The target was an RDD domain-containing protein from Actinomycetes.

Target sequence: MEGLALVGRRPEPRSGEQVHHLVPLTSADMSVSKTHAQFGPAPDGVLVVMDRGSTNGSVLMRQGVSRPLTAGKPATLVDGDVVSFGDRQMSVRREA

Starting antibody Fv, with the heavy chain (HC) and light chain (LC) each numbered sequentially: VH: QVQLVQSGAEVKKPGASVKVSCKGSGYSFAMYIIHWVRQAPGQRLEWIGEITPLWNIIKYNQKFKGRVTLTVDISASTAYMELSSLRSEDTAVYYCARDDVIPIIEIWGQGTLVTVSS VL: DVVMTQSPLSLPVTPGEPASISCRSSQSLDYKDIYTRLNWYLQKPGQSPQLLIYGASIRASGVPDRFSGSGSGTDFTLKISRVEAEDVGVYYCMQDKELPYTFGQGTKVEIK

All structures here were modeled, so every effect on binding is a prediction rather than a measurement.

The first step was LC Y54L, at a framework tyrosine that only grazed target V65. The result was a predicted loss. The variant could not be placed reliably on the target, and so faint an original contact does not explain why.

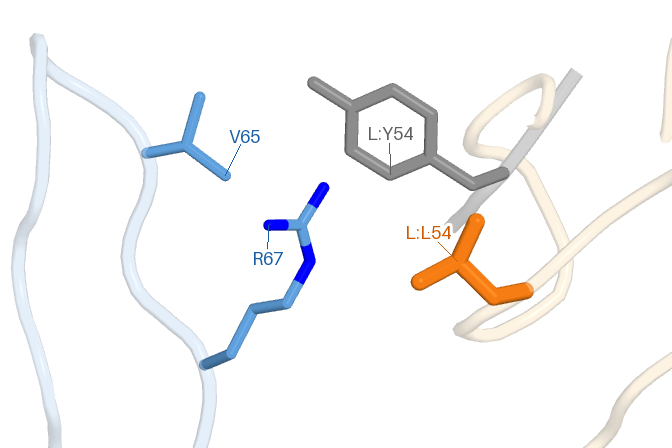
LC Y54L near target V65 and R67, with the old side chain in gray, the new one in orange and the target residues in blue. Here and below, any dashes link polar atoms that lie close in one sampled model; only those that persist from model to model count as bonds in the text.

HC H35W replaced a CDR-H1 histidine that lay just within reach of target K73. This brought a predicted loss, with no dependable model of the complex. The larger tryptophan may have crowded the neighboring loops.

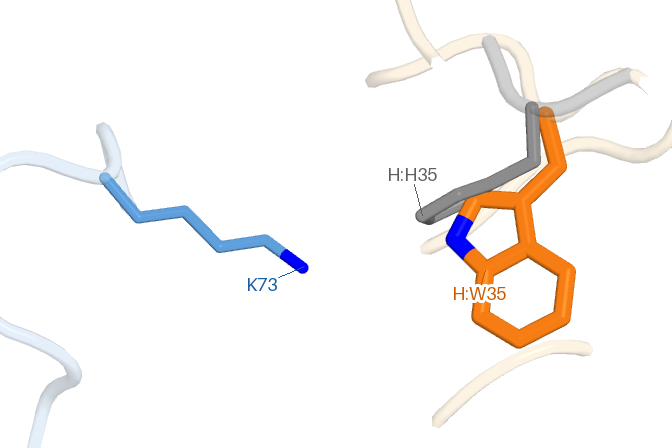
HC H35W, overlaid on the parent's pose, with target K73.

LC Y101L changed a CDR-L3 tyrosine that hydrogen-bonded to target K73. A predicted loss followed, and the binding pose became uncertain. Leucine has no hydroxyl, so giving up that bond is a plausible cause.

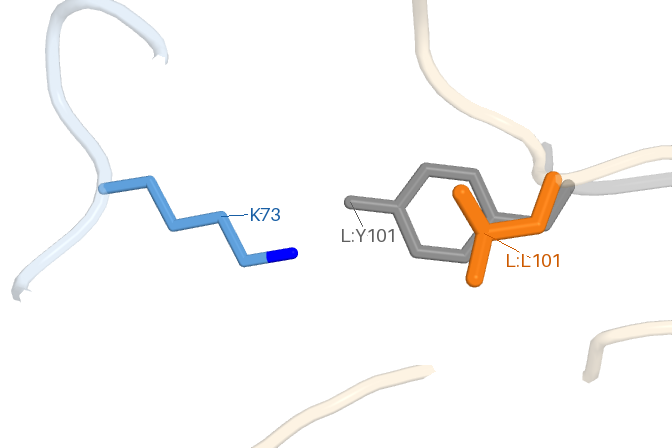
LC Y101L beside target K73.

Next came HC K59N/I102L/I104L. In CDR-H3, I102 rested against target L60, V65 and R67, and I104 brushed target R67 and K73, while K59 in CDR-H2 skimmed target G72. Together the edits gave a predicted loss. No trustworthy pose emerged. The shape of HC I102 may have mattered, since it had the firmest contacts, but its edit was not isolated.

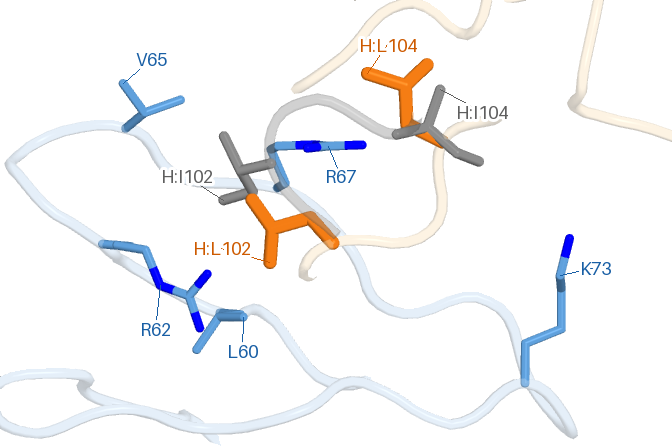
HC I102L/I104L with target L60, R62, V65, R67 and K73.

HC S28G removed a CDR-H1 side chain that hydrogen-bonded to target D44. It produced a predicted loss and left the new contacts unresolved. Glycine lacks the hydroxyl and also makes a backbone more flexible, which may have unsettled the loop.

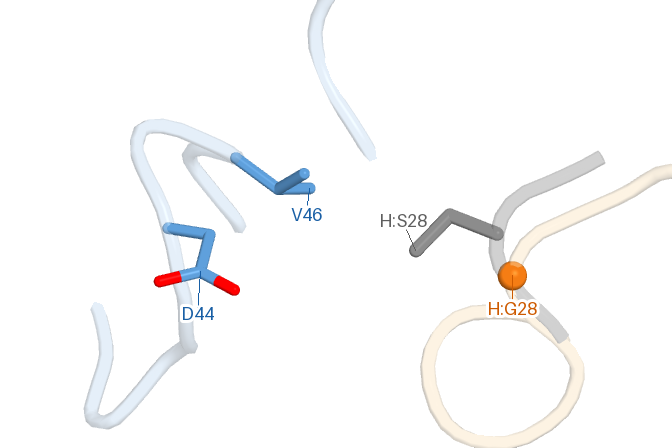
HC S28G near target D44 and V46.

HC V101A/I102M was combined with LC D96Y. HC V101 touched target L60 and A75 and bonded through its backbone to target R67, an arginine that also met HC I102 and formed a salt bridge with LC D96. The step ended in a predicted loss, without a reliable pose. Tyrosine cannot supply that salt bridge, although either HC edit could also have contributed.

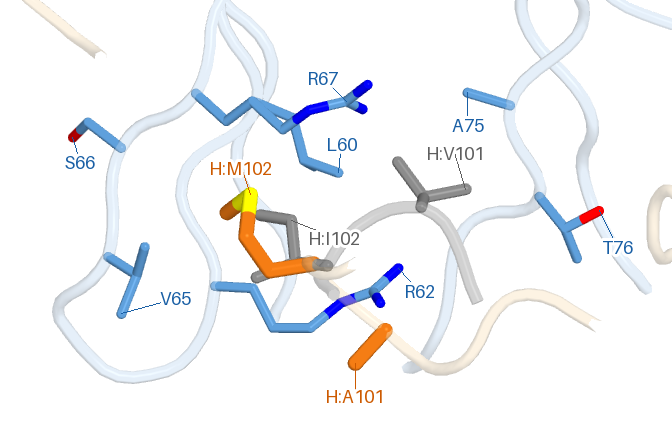
HC V101A/I102M, overlaid on the parent's pose, with target residues including L60, V65, R67 and A75.

LC R37F altered a CDR-L1 arginine that hydrogen-bonded to target T70 and the backbone of target P68, while sitting close to the positive charge of target R67. The predicted gain was large, and this variant replaced the starting design as the parent sequence. The phenylalanine lay against target P68. Elsewhere, HC I33 reached target P74, LC I34 reached target V59, and the HC I102 backbone bonded to target R62. Removing charge repulsion and setting an aromatic ring against a proline probably outweighed the lost hydrogen bonds.

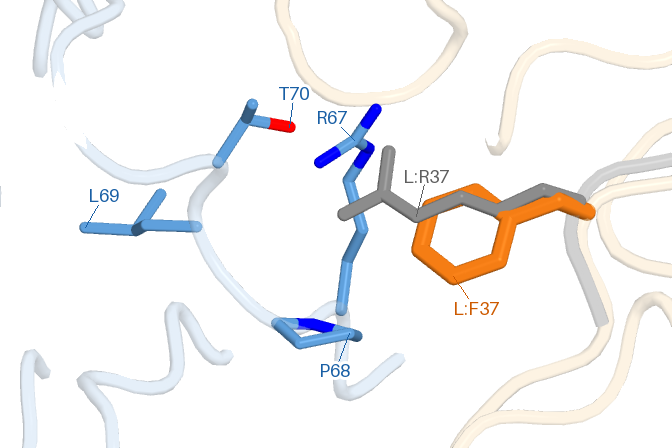
LC R37F with target R67, P68, L69 and T70.

HC S28F changed a serine that, in the new parent sequence, only brushed target D44 and V46. Predicted binding was about level, and the edit was not kept. The ring met target P43 and V46, while hydrogen bonds shifted at HC W55 and one disappeared at HC I102. These effects may have offset one another.

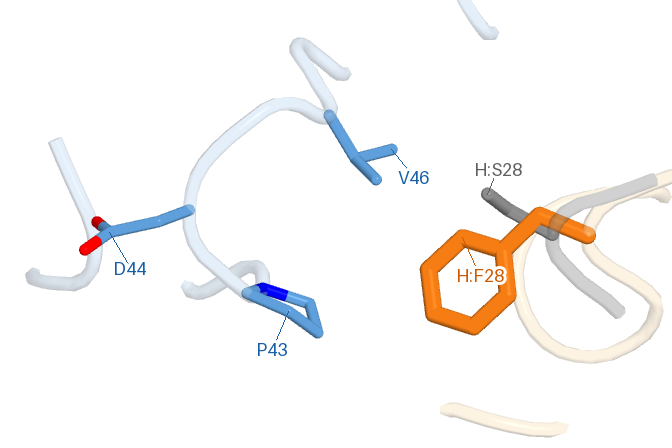
HC S28F near target P43, D44 and V46.

The next step joined HC M31A/V101S with LC I58V. HC M31 lay against target P43, D44 and V46, HC V101 against target L60 and A75, and LC I58 against target V65. A large predicted gain made this the parent sequence, with all three edits carried forward.

HC A31 still touched target V46 and kept a backbone bond to target T76. HC S101 gave up target L60 but added a hydrogen bond to the backbone of target T76, while LC V58 scarcely reached target V65. A salt bridge between HC E50 and target K73 disappeared, so it was apparently dispensable. Less bulk at HC 31 and a polar partner for the target backbone at HC 101 may both have helped, but no edit can be credited alone.

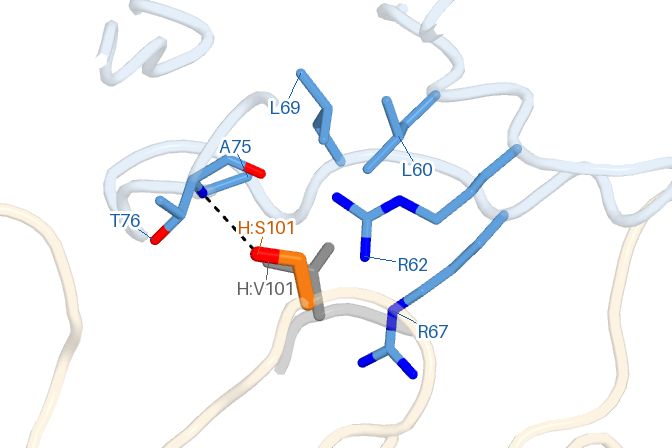
HC V101S with target L60, R62, R67, L69, A75 and T76.

HC W55S/D99E was paired with LC F37Y. HC W55, in CDR-H2, covered a broad, largely nonpolar patch of target L4, Q38, F39, V48, V49, M50 and P74. HC D99 formed a salt bridge with target K73, and LC F37 leaned on target R67 and P68. The outcome was a large predicted loss. HC E99 and LC Y37 preserved their predecessors' contacts, whereas HC S55 made no lasting contact and nearby HC I57 let go of target M50 and P74. Removing the tryptophan was therefore the likeliest cause, though it was not tested alone.

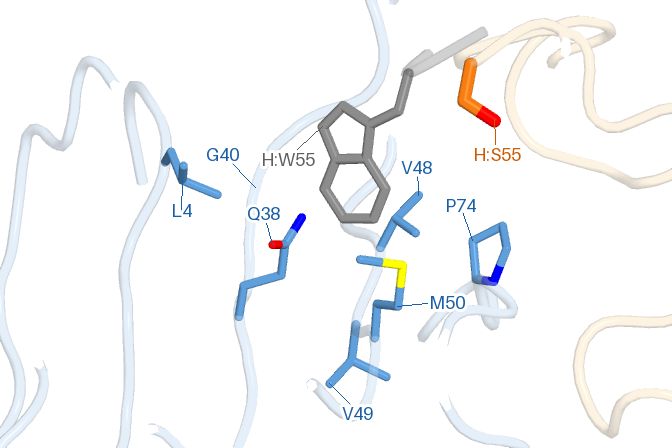
HC W55S with target residues including Q38, V48, M50 and P74.

HC W55N/K59F/I104W changed the same tryptophan, a lysine now bonded to the backbone of target G72, and an isoleucine that grazed target K73. This registered as a predicted loss. All three new side chains made only glancing contacts, HC N55 with target P74. Like serine, asparagine was probably too small and polar to cover the patch, although the accompanying edits blur the comparison.

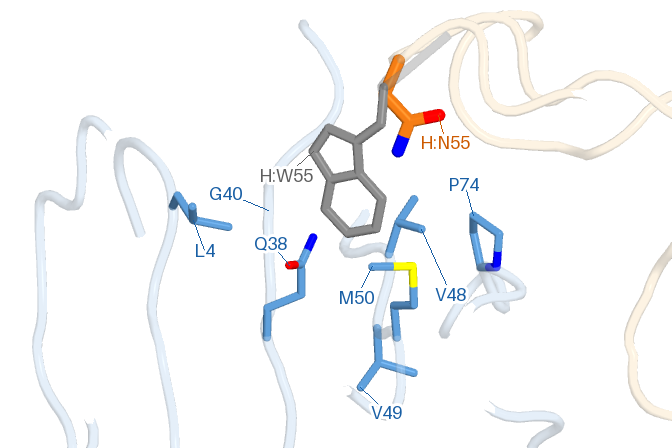
HC W55N with target residues including L4, V48, M50 and P74.

HC A31G/Y32L came with LC D96E. Beforehand, HC A31 touched target V46, HC Y32 rested on target T76, and LC D96 paired with target R67. There was a predicted loss. Glutamate preserved the salt bridge, but HC G31 retained only its backbone bond to target T76, and HC L32 had no stable contact. Thinner packing along CDR-H1 is a reasonable explanation.

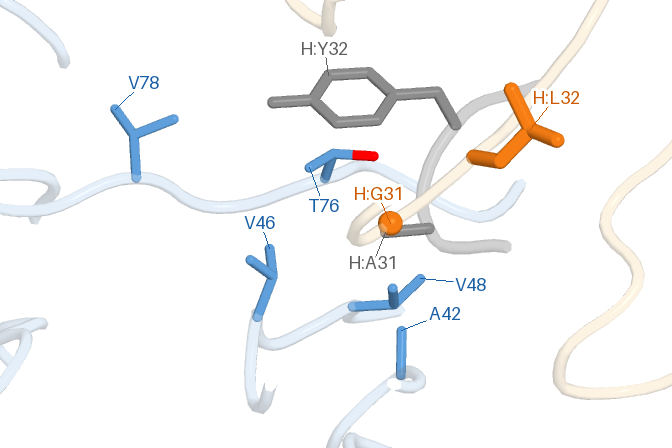
HC A31G/Y32L with target A42, V46, V48, T76 and V78.

HC A31R, made alone, replaced the alanine beside target V46 with a long, charged side chain. The predicted loss was large. Arginine nevertheless touched target A42, V46 and T76 and formed a salt bridge with target D44. Meanwhile HC S28 lost target V46 and HC L54 lost target P41, suggesting that the added bulk disturbed its neighbors. A new salt bridge need not improve an interface as a whole.

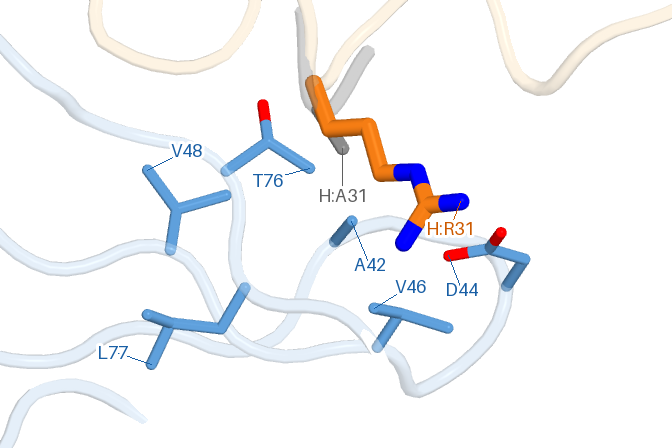
HC A31R with target residues including A42, D44, V46 and T76.

HC D99N/D100G/I104F edited CDR-H3, where D99 paired with target K73, the D100 backbone bonded to target R62, and I104 skimmed target K73. A large predicted loss resulted. HC F104 reached target R67, but HC N99 and G100 held no steady contacts, and HC S101 lost its links to target R67, A75 and T76. Removing two negative charges beside a basic surface, perhaps together with a change in loop shape, could account for this.

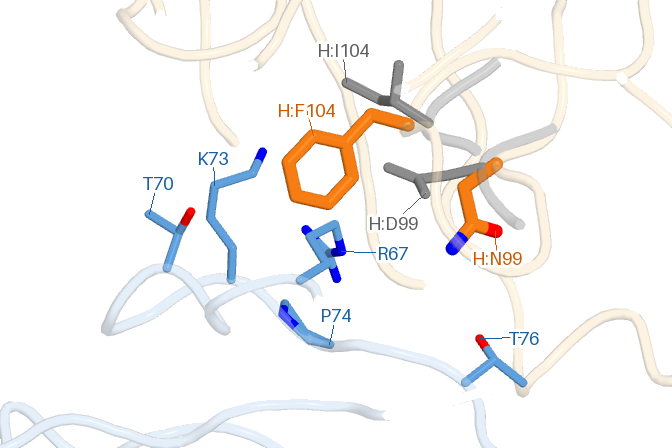
HC D99N/I104F with target R67, T70, K73, P74 and T76.

LC Y35F took the hydroxyl off a CDR-L1 ring lying against target R67 and P68. The prediction was essentially unchanged, so the parent sequence stayed. Phenylalanine made the same contacts, implying that the ring did the work.

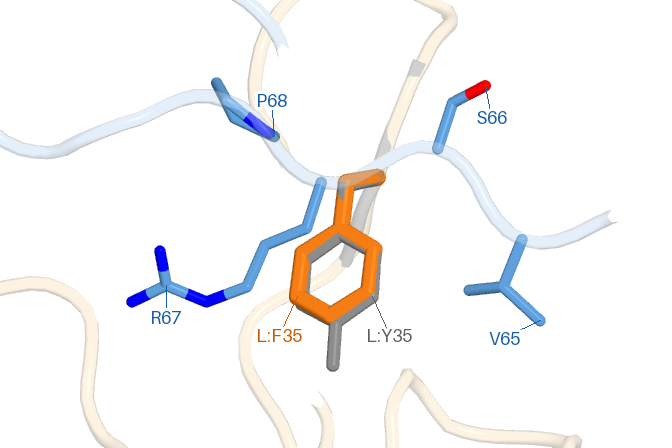
LC Y35F with target V65, S66, R67 and P68.

LC Y31K exchanged another tyrosine resting on target P68. Neither a gain nor a loss was predicted, and the edit was not carried forward. Lysine still touched that proline, presumably through its hydrocarbon stem, so a ring seemed optional here.

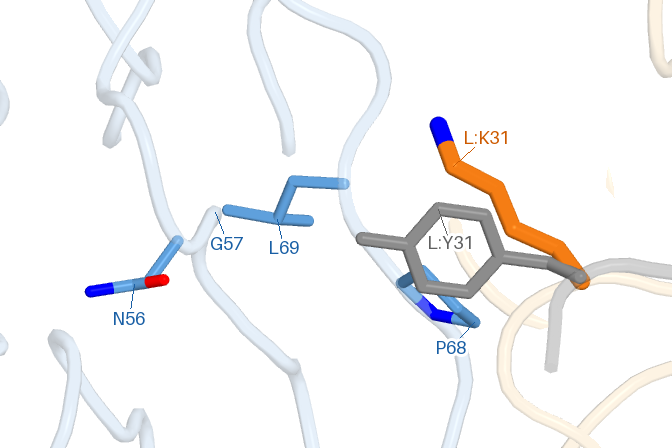
LC Y31K with target N56, G57, P68 and L69.

HC S28V/A30F accompanied LC Y31W. In this parent sequence, HC S28 bonded to target D44 and touched target V46, HC A30 grazed target A42 and P43, and LC Y31 met target P68. The combination led to a predicted loss. HC F30 settled against target P43 and LC W31 added target V59, but HC V28 lacked the bond to target D44, and HC L54 and S101 also shed contacts. The extra packing apparently did not compensate, though the responsible edit is unclear.

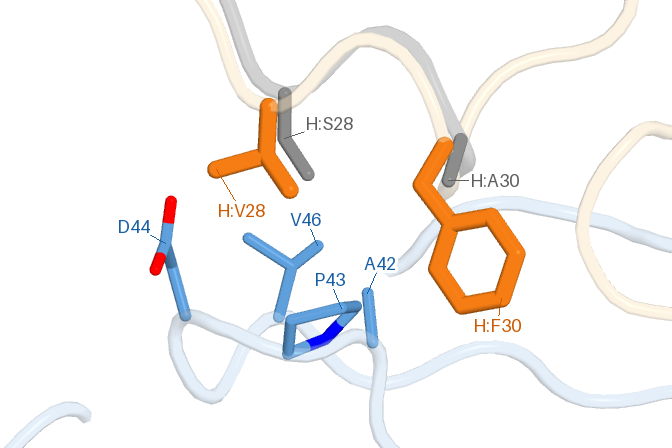
HC S28V/A30F with target A42, P43, D44 and V46.

HC I102F replaced the isoleucine that sat against target L60, V65 and R67 and bonded through its backbone to target R62. It returned a predicted loss. Phenylalanine kept the packing and extended it to target R62, but backbone hydrogen bonds rearranged across HC 100 to 102. The site may suit isoleucine's particular shape, which would also fit the earlier combinations containing leucine or methionine.

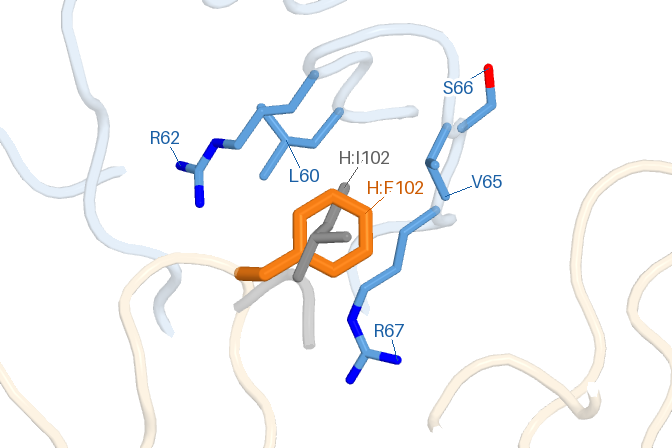
HC I102F with target L60, R62, V65, S66 and R67.

The best design overall carried HC M31A/V101S and LC R37F/I58V. It showed a large predicted gain over the start, and its interface was modeled with confidence.

Final sequence: VH: QVQLVQSGAEVKKPGASVKVSCKGSGYSFAAYIIHWVRQAPGQRLEWIGEITPLWNIIKYNQKFKGRVTLTVDISASTAYMELSSLRSEDTAVYYCARDDSIPIIEIWGQGTLVTVSS VL: DVVMTQSPLSLPVTPGEPASISCRSSQSLDYKDIYTFLNWYLQKPGQSPQLLIYGASVRASGVPDRFSGSGSGTDFTLKISRVEAEDVGVYYCMQDKELPYTFGQGTKVEIK

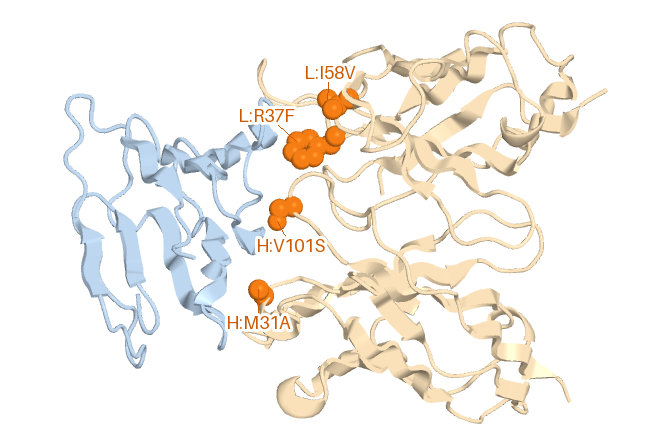
The whole final complex, with the target in pale blue, the binder in pale orange and side chains that differ from the start as orange spheres.

For this target, the predictions favor a large aromatic at HC 55 over target V48, M50 and P74, and isoleucine at HC 102 against target L60 and V65. They favor acidic partners for the target's positive charges, HC D99 for target K73 and LC D96 for target R67, with LC Y101 also bonding to that lysine. Uncharged rings at LC 35 and 37 suit target R67 and P68. Alanine at HC 31 and serine at HC 101 fit beside target T76, although these preferences, like several others, rest on combined edits.

LC 31 tolerated lysine, and HC 28 tolerated phenylalanine but not glycine. The predictions argue against a positive charge at LC 37, arginine at HC 31, tryptophan at HC 35, leucine at LC 54 or 101, small polar residues at HC 55, and stripping the acidic residues from CDR-H3.